Scientist: The target is a polymerase nucleotidyl transferase domain-containing protein from Sphingobacteriales.

Target sequence: MLVFNHHGHLIPNTNIKSNLLEFQVEFVDKINTPRRYELFAKYNHYSSSLKAVLNELPLLQWIDGSFVTKKAAPGDIDLVTFIDDRSVNLLGGAIEQFKYPFSMEIYGVDAYLVKTYRREDKKYPLYIGDSMYWMNSFDKTQSGRNGKKLPKGFLEIIY

Starting nanobody, numbered sequentially along the chain: QVKLEESGGGLVQAGGSLRLSCAASGSINSNLVIGWFRQAPGKEREFVADIPLFGTLEYYADSVKGRFTIYRDNYKNTVYLQMNSLKPEDTAVYYCNALDYKTNKSYWGQGTQVTVSS

In silico complex, binder last:
């Protein structure tokens, strides 16, 4: 069960494990605004398209931004998808449509990718570092009027 | 220097459970990823699972997914491996490892024996 603070932010301020049904119910159906249904449709189109080119492998995603708050009309959906380095390499240029800025132009989502590496790969520390970069970005709001960033959680789902 | 102390190993019947603990001390920093490797007799040491000291970004070897759970207690600088549905194939010495991902330096514990009988 998802827990929110007085600002409508998820707690704790880390990656909160969830699922697609809980994501839809809590942030689309319960809040019930035309904007949220529109954004969720874009998210599904993006994720299903990405999953298709990855031969229907499950997608590990972190979902952030005002969409994963109680705000009635969020601006967009921010997300990161974790993809194995070999899959990224096999797709070559075809992967570019799934990364900002083309993810916004084509699918209407602010999406990024993190390449994962096996623990035995010498590049494993790069995957950990990229993951920590996005954790630090997603675990708080953008600066408000006073320059303060407030703690907030974000969703981790498997599409 | 990071020092790692394992505990919680032992003998268990197949289908049983054990929880391993790895207490970290010394020069602890937020760049550490702490986890577990195991080595069965006559085999190469293999990765089991790890978790960074912050966040909940767990990573598992395919052979243990769904049976093992890694988690941490940040207050105690301790990482746990909950091992469920144990199989004889899980019999090994389990080593705690800490990786500083910015320097790529590793630290190792002394190991703890896990034996799963049929």
């Amino acid at each position: 069960m998802l827990v929110f603070n007085h600002h409508g932010h998820l707690i704790p301020n880390t990656n909160i494990k969830s699922n697609l049904l809980e994501f839809q119910v809590e942030f689309v159906d319960k809040i019930n605004t035309p904007r949220r249904y529109e954004l969720f449709a874009k998210y599904n189109h993006y994720s299903s398209s990405l999953k298709a080119v990855l031969n229907e492998l499950p997608l590990l995603q972190w979902i952030d931004g005002s969409f994963v708050t109680k705000k009635a009309a969020p601006g967009d959906i921010d997300l990161v998808t974790f993809i194995d380095d070999r899959s990224v390499n096999l797709l070559g240029g075809a992967i570019e449509q799934f990364k900002y800025p083309f993810s916004m132009e084509i699918y209407g989502v602010d999406a990024y990718l993190v390449k994962t590496y096996r623990r035995e790969d010498k590049k494993y520390p790069l995957y950990i570092g990229d993951s920590m970069y996005w954790m630090n970005s997603f675990d708080k709001t953008q600066s408000g009027r006073n320059g303060k960033k407030l703690p907030k959680g974000f969703l981790e789902i498997i599409y | 220097q990071v020092k790692l102390e394992e505990s919680g190993g032992g003998l268990v019947q197949a289908g049983g459970s054990l929880r391993l603990s790895c207490a970290a001390s010394g020069s602890i920093n937020s760049n550490l990823v702490i986890g577990w490797f195991r080595q069965a007799p006559g085999k190469e040491r293999e990765f089991v699972a790890d978790i960074p000291l912050f966040g909940t970004l767990e990573y598992y070897a395919d052979s243990v997914k769904g049976r093992f759970t890694i988690y941490r207690d940040n207050y105690k600088n301790t990482v746990y491996l909950q091992m469920n549905s144990l199989k004889p194939e899980d019999t090994a010495v389990y080593y705690c490892n800490a990786l500083d991902y910015k320097t790529n330096k590793s630290y190792w514990g002394q190991g703890t024996q896990v034996t799963v009988s049929s």

Colleague: All structures and outcomes here are computed rather than measured, with each effect drawn from a comparison of predicted interfaces.

Scientist: What happens when the binder's aspartate 50, in CDR2, goes to glutamate?

Colleague: It comes out far behind in the prediction. Asp50 forms a salt bridge with the target's Arg119, and it hydrogen-bonds to and packs against the target's Tyr124. Glutamate keeps the charge, yet the variant has no reliable placement on the target. Perhaps the extra length is awkward in this particular design. The starting sequence remains the baseline.

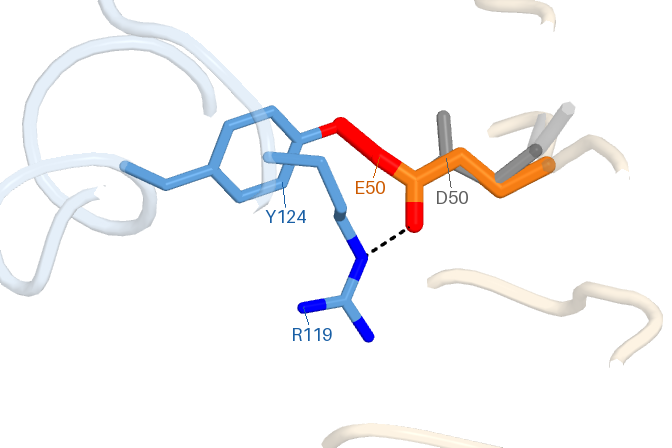
Aspartate 50 to glutamate beside the target's Arg119 and Tyr124, with the old side chain gray, the new one orange and target residues blue. In every panel, a dashed line is a polar contact in that particular model; the description keeps to bonds found in a majority of the models.

Scientist: What about aspartate 100 to asparagine, in CDR3?

Colleague: That is predicted to be harmless, though no help either. Neither side chain makes a lasting contact with the target, which probably explains why the charge matters so little. Asp100 stays.

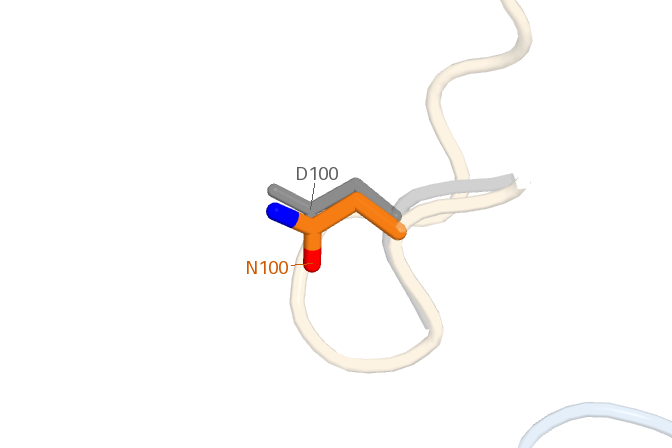
Aspartate 100 to asparagine, with no target residue near enough to draw.

Scientist: And aspartate 50 to leucine?

Colleague: The variant is predicted to bind much worse, and its position on the target is uncertain. Leucine is roughly aspartate's shape, but it can neither pair with the target's Arg119 nor accept a hydrogen bond from Tyr124. That suggests shape alone is insufficient here.

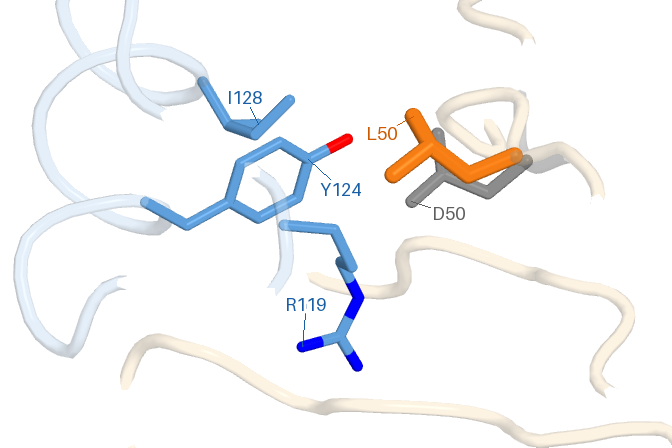
Aspartate 50 to leucine, overlaid on the baseline's pose near the target's Arg119, Tyr124 and Ile128.

Scientist: How does leucine 57 to lysine fare, also in CDR2?

Colleague: It is computed to be strongly unfavorable. Leu57 rests against the target's Tyr127, while the lysine variant finds no dependable binding arrangement. Putting a charge against that aromatic surface is plausibly costly, since lysine prefers to keep its tip in water.

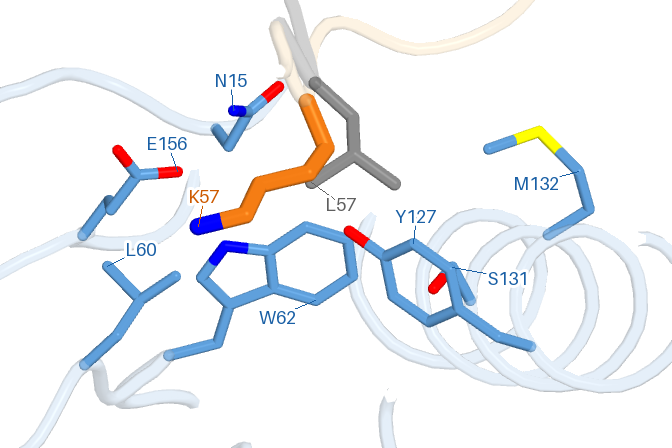
Leucine 57 to lysine, overlaid on the baseline's pose among target residues including Leu60, Trp62, Tyr127 and Glu156.

Scientist: Suppose leucine 99, in CDR3, goes to phenylalanine.

Colleague: The prediction is essentially level with the baseline. Leu99 packs against the target's Tyr124, and the larger ring also reaches Arg119 and Pro125. There seems to be room for another hydrophobic side chain, but the added contact brings no clear gain, so leucine stays.

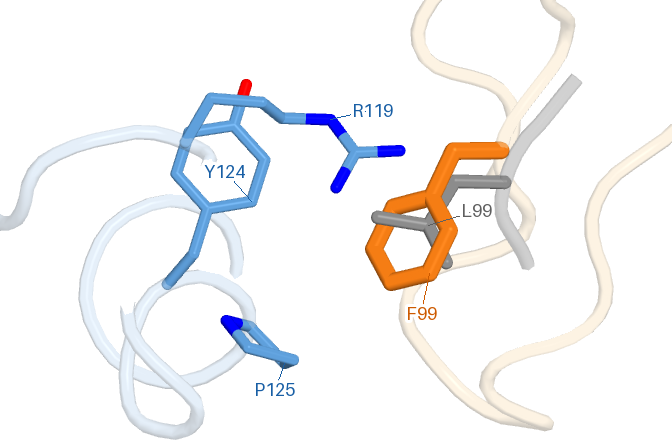
Leucine 99 to phenylalanine beside the target's Arg119, Tyr124 and Pro125.

Scientist: What does glycine 55 to alanine do in CDR2?

Colleague: It comes out far ahead in the prediction and becomes the baseline. Both residues only graze the target's Thr14, Asn15 and Met135. The binder's neighboring Thr56 even loses some hydrogen bonding to Asn15, so the contacts don't explain the gain. Alanine allows fewer backbone conformations than glycine and may steady the loop, but that is an inference.

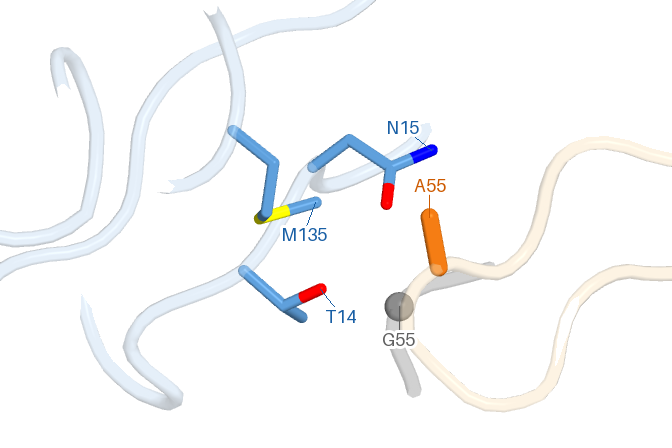
Glycine 55 to alanine near the target's Thr14, Asn15 and Met135.

Scientist: How about glutamate 58 to tyrosine in CDR2, together with asparagine 104 to methionine in CDR3?

Colleague: The pair is expected to hurt badly. In the baseline, Glu58 forms a salt bridge with the target's Lys17, and Asn104 just brushes its Pro125. The variant yields no trustworthy complex. Tyrosine cannot replace the charge pairing, which makes it the likelier culprit, but the effects of the two edits can't be separated.

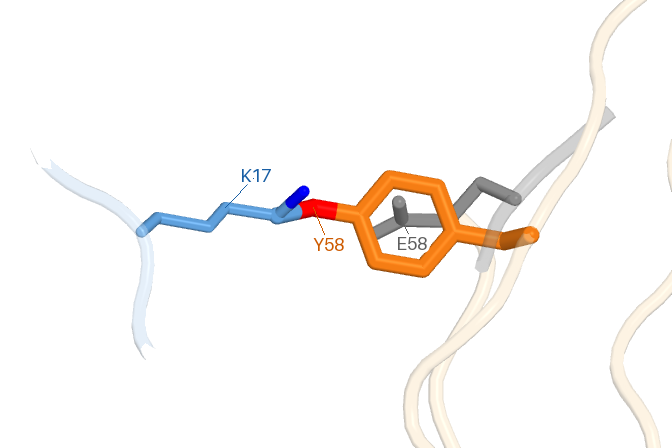
Glutamate 58 to tyrosine beside the target's Lys17.

Scientist: And aspartate 50 to threonine with tyrosine 59 to tryptophan, both in CDR2?

Colleague: That variant is predicted to bind far worse, with no settled placement. Threonine is short and neutral, so it cannot reproduce Asp50's salt bridge to the target's Arg119. Tyr59 lies against the target's Arg119 and Tyr124, where tryptophan might crowd the same region. Either edit could be responsible.

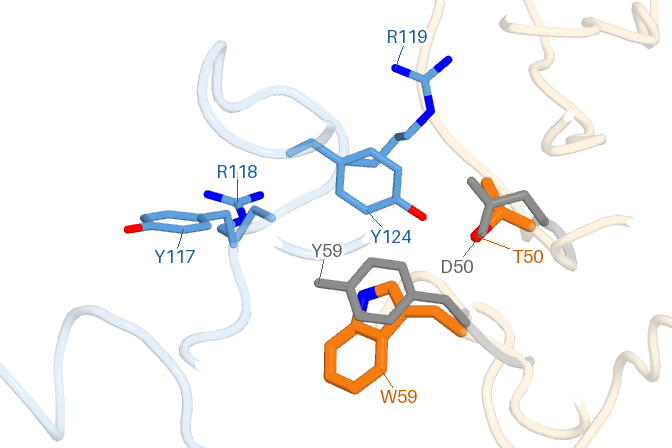
Tyrosine 59 to tryptophan and aspartate 50 to threonine, overlaid on the baseline's pose near the target's Tyr117, Arg118, Arg119 and Tyr124.

Scientist: What comes of threonine 56 to asparagine in CDR2, with asparagine 104 to threonine?

Colleague: Together they are computed to be strongly favorable, and both enter the baseline. Asn56 keeps the backbone hydrogen bonds to the target's Asn15 and Lys17, though it gives up threonine's packing on Lys17. Thr104 sits against the target's Pro125, which asparagine hardly reached, and the binder's Ala55 now packs against the target's Trp62. A snugger fit of both loops may be the reason, but neither edit can take the credit alone.

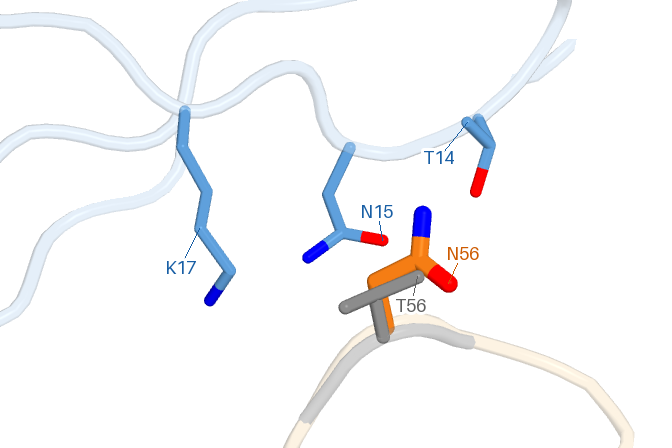
Threonine 56 to asparagine beside the target's Thr14, Asn15 and Lys17.

Scientist: Where does aspartate 50 to methionine land?

Colleague: Far behind in the prediction, without a convincing docked arrangement. Methionine is flexible enough to adapt to many pockets, but it offers no charge for the target's Arg119 and little hydrogen bonding for Tyr124. As with leucine, losing those polar partnerships is the likely cost.

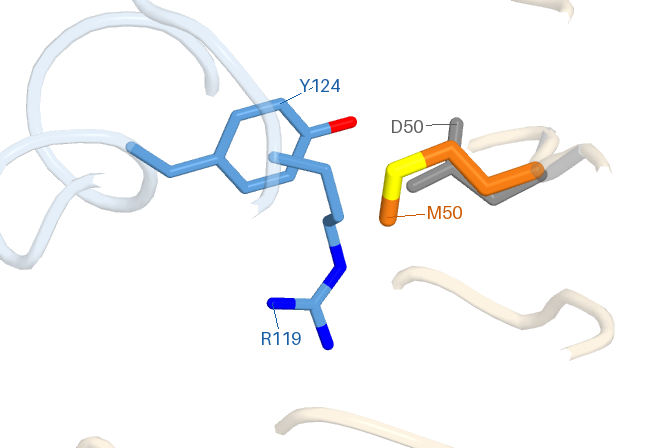
Aspartate 50 to methionine, overlaid on the baseline's pose near the target's Arg119 and Tyr124.

Scientist: What about tyrosine 101 to leucine, in CDR3?

Colleague: It is predicted to be very harmful. Tyr101 lies along a target helix, covering Pro125, Ile128, Gly129 and Met132. Leucine keeps Pro125 and Ile128 but falls short of Gly129 and Met132. A helical glycine leaves a shallow hollow that a flat ring can cover, so reach and shape probably matter as well as hydrophobicity.

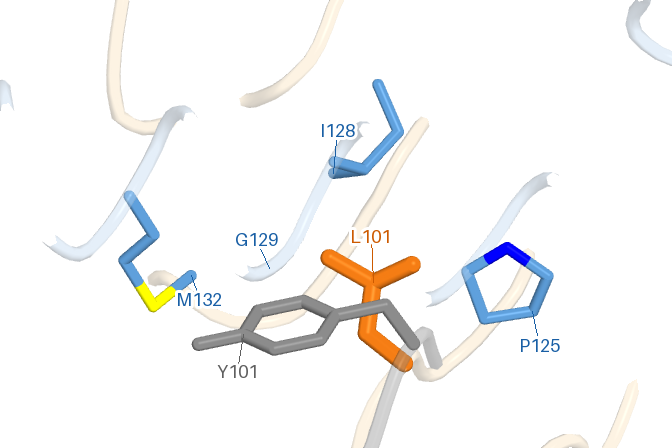
Tyrosine 101 to leucine beside the target's Pro125, Ile128, Gly129 and Met132.

Scientist: Suppose phenylalanine 54 goes to tryptophan and asparagine 56 to phenylalanine, both in CDR2.

Colleague: That combination is expected to hurt. Phe54 packs against the target's Ile128, Ser131, Met132 and Met135, and tryptophan loses Ile128. Phe56 preserves the backbone hydrogen bonds and adds contact with the target's Thr14, but the binder's Ala55 comes away from Trp62. The extra bulk may shift the loop, though I can't say which edit matters more.

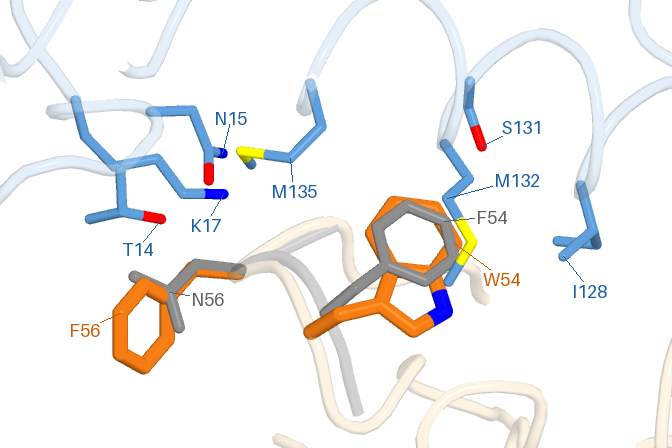
Phenylalanine 54 to tryptophan and asparagine 56 to phenylalanine among target residues including Thr14, Asn15, Lys17, Ile128 and Met132.

Scientist: How does aspartate 100 to asparagine do on the present baseline?

Colleague: It again makes no real difference to the prediction. Neither residue engages the target consistently, even though the binder's Leu99 and Tyr101 on either side do. Asp100 is retained.

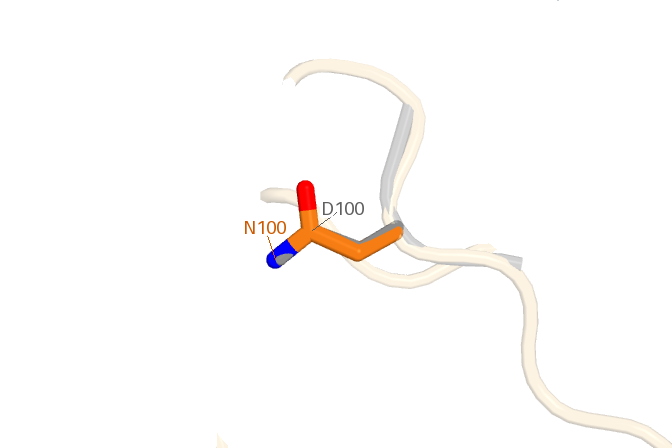
Aspartate 100 to asparagine, with no target residue within drawing range.

Scientist: And serine 30 to lysine in CDR1, plus asparagine 97 to leucine in CDR3?

Colleague: The variant is predicted to bind much worse. Position 30 only skims the target's Met132 with either side chain. Asn97 hydrogen-bonds to the target's Arg119, whereas leucine scarcely meets it. The binder's Asp50 also loses its hydrogen bond to Tyr124 and Leu57 leaves Tyr127, while the binder's Arg72 gains a hydrogen bond to the target's Thr14. I suspect the loss of a polar partner for Arg119, but the lysine could contribute.

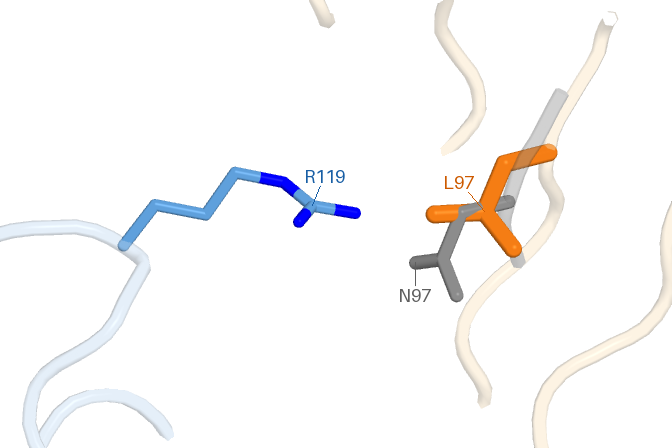
Asparagine 97 to leucine beside the target's Arg119.

Scientist: What happens with phenylalanine 54 to tyrosine?

Colleague: It is computed to be unfavorable. The only addition is a hydroxyl, yet the ring no longer holds steady contact with the target's helix. The binder's Ala55 trades Trp62 for Met132, Asn56 loses its backbone hydrogen bond to Lys17, and Leu57 slips off Tyr127. The largely nonpolar site may have no place for the hydroxyl, so the surrounding loop shifts.

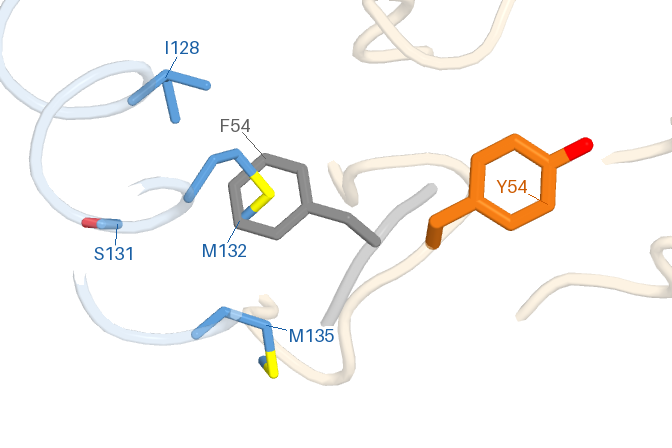
Phenylalanine 54 to tyrosine near the target's Ile128, Ser131, Met132 and Met135.

Scientist: How about leucine 57 to arginine with leucine 99 to proline?

Colleague: They come out far behind in the prediction. Arg57 reaches the target's Leu60 and forms a salt bridge with Glu156, but abandons leucine's packing on Trp62 and Tyr127. Pro99 loses Tyr124 and keeps only a glancing contact with Arg119. The binder's Tyr101 picks up Tyr124 at the expense of Gly129 and Met132, and Asn56 loses its hydrogen bond to Lys17. Both loops appear disturbed, so the blame can't be assigned, and the new salt bridge doesn't make up for it.

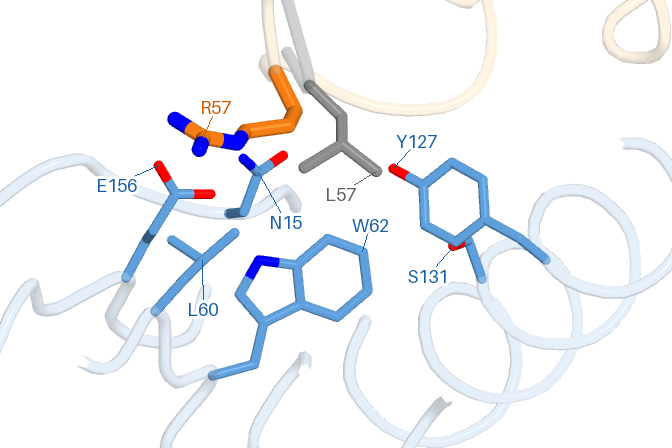
Leucine 57 to arginine among target residues including Leu60, Trp62, Tyr127 and Glu156.

Scientist: What does aspartate 50 to glutamate do on the present baseline?

Colleague: Here it is predicted to be helpful, and it is carried forward. Glu50 keeps the salt bridge to the target's Arg119 and the hydrogen bond to Tyr124, and adds packing against that ring. The binder's Val33, in CDR1, also gains a backbone hydrogen bond to Arg119. The same edit was strongly unfavorable in the starting design, so the intervening edits at 55, 56 and 104 may let the longer side chain fit.

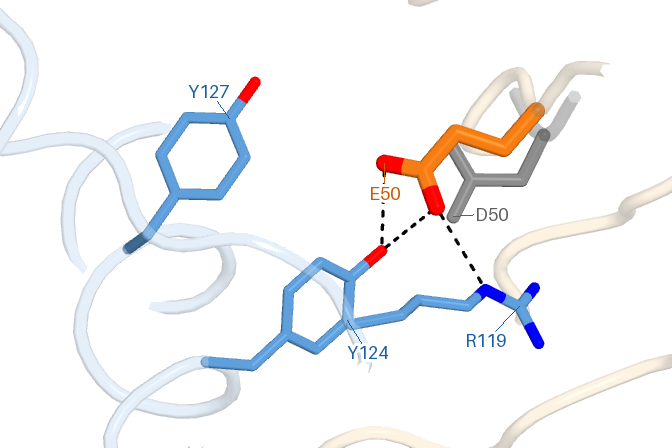
Aspartate 50 to glutamate beside the target's Arg119, Tyr124 and Tyr127.

Scientist: Which design is best overall?

Colleague: That variant, which carries Glu50, Ala55, Asn56 and Thr104. It comes out far ahead of the start in the prediction, and its interface is modelled with confidence.

Its sequence: QVKLEESGGGLVQAGGSLRLSCAASGSINSNLVIGWFRQAPGKEREFVAEIPLFANLEYYADSVKGRFTIYRDNYKNTVYLQMNSLKPEDTAVYYCNALDYKTTKSYWGQGTQVTVSS

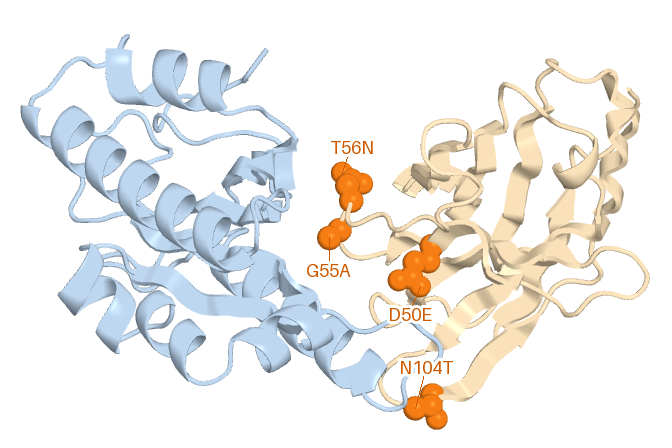
The whole final complex, with the target pale blue, the binder pale orange and side chains that differ from the start as orange spheres.

Scientist: So what does this target want from a binder?

Colleague: The predictions favor surrounding the target's Arg119 with both polar and nonpolar partners. The binder supplies an acid at 50, hydrogen bonds from Asn97 and the Val33 backbone, and packing from Leu99 and the framework's Phe37 and Phe47. The acid also engages the target's Tyr124, and its preferred length depends on the rest of the design.

Along the target's helix around Ile128 and Met132, they favor phenylalanine at binder position 54 and tyrosine at 101. Leu57 covers the target's Trp62 and Tyr127, and position 99 accepts leucine or phenylalanine. Alanine is preferred over glycine at 55, and Asn56 and Thr104 are favored as a pair. The backbone at 56 holds the target's Asn15 and Lys17, Glu58 pairs with Lys17, and Tyr59 hydrogen-bonds to Arg118. Position 100 seems indifferent to losing its charge.

The predictions argue against a neutral residue at 50, a positive charge at 57, leucine at 101 and added bulk or a hydroxyl at 54. Removing the polar partners at 58 or 97 also looks risky, though that evidence comes only from paired edits.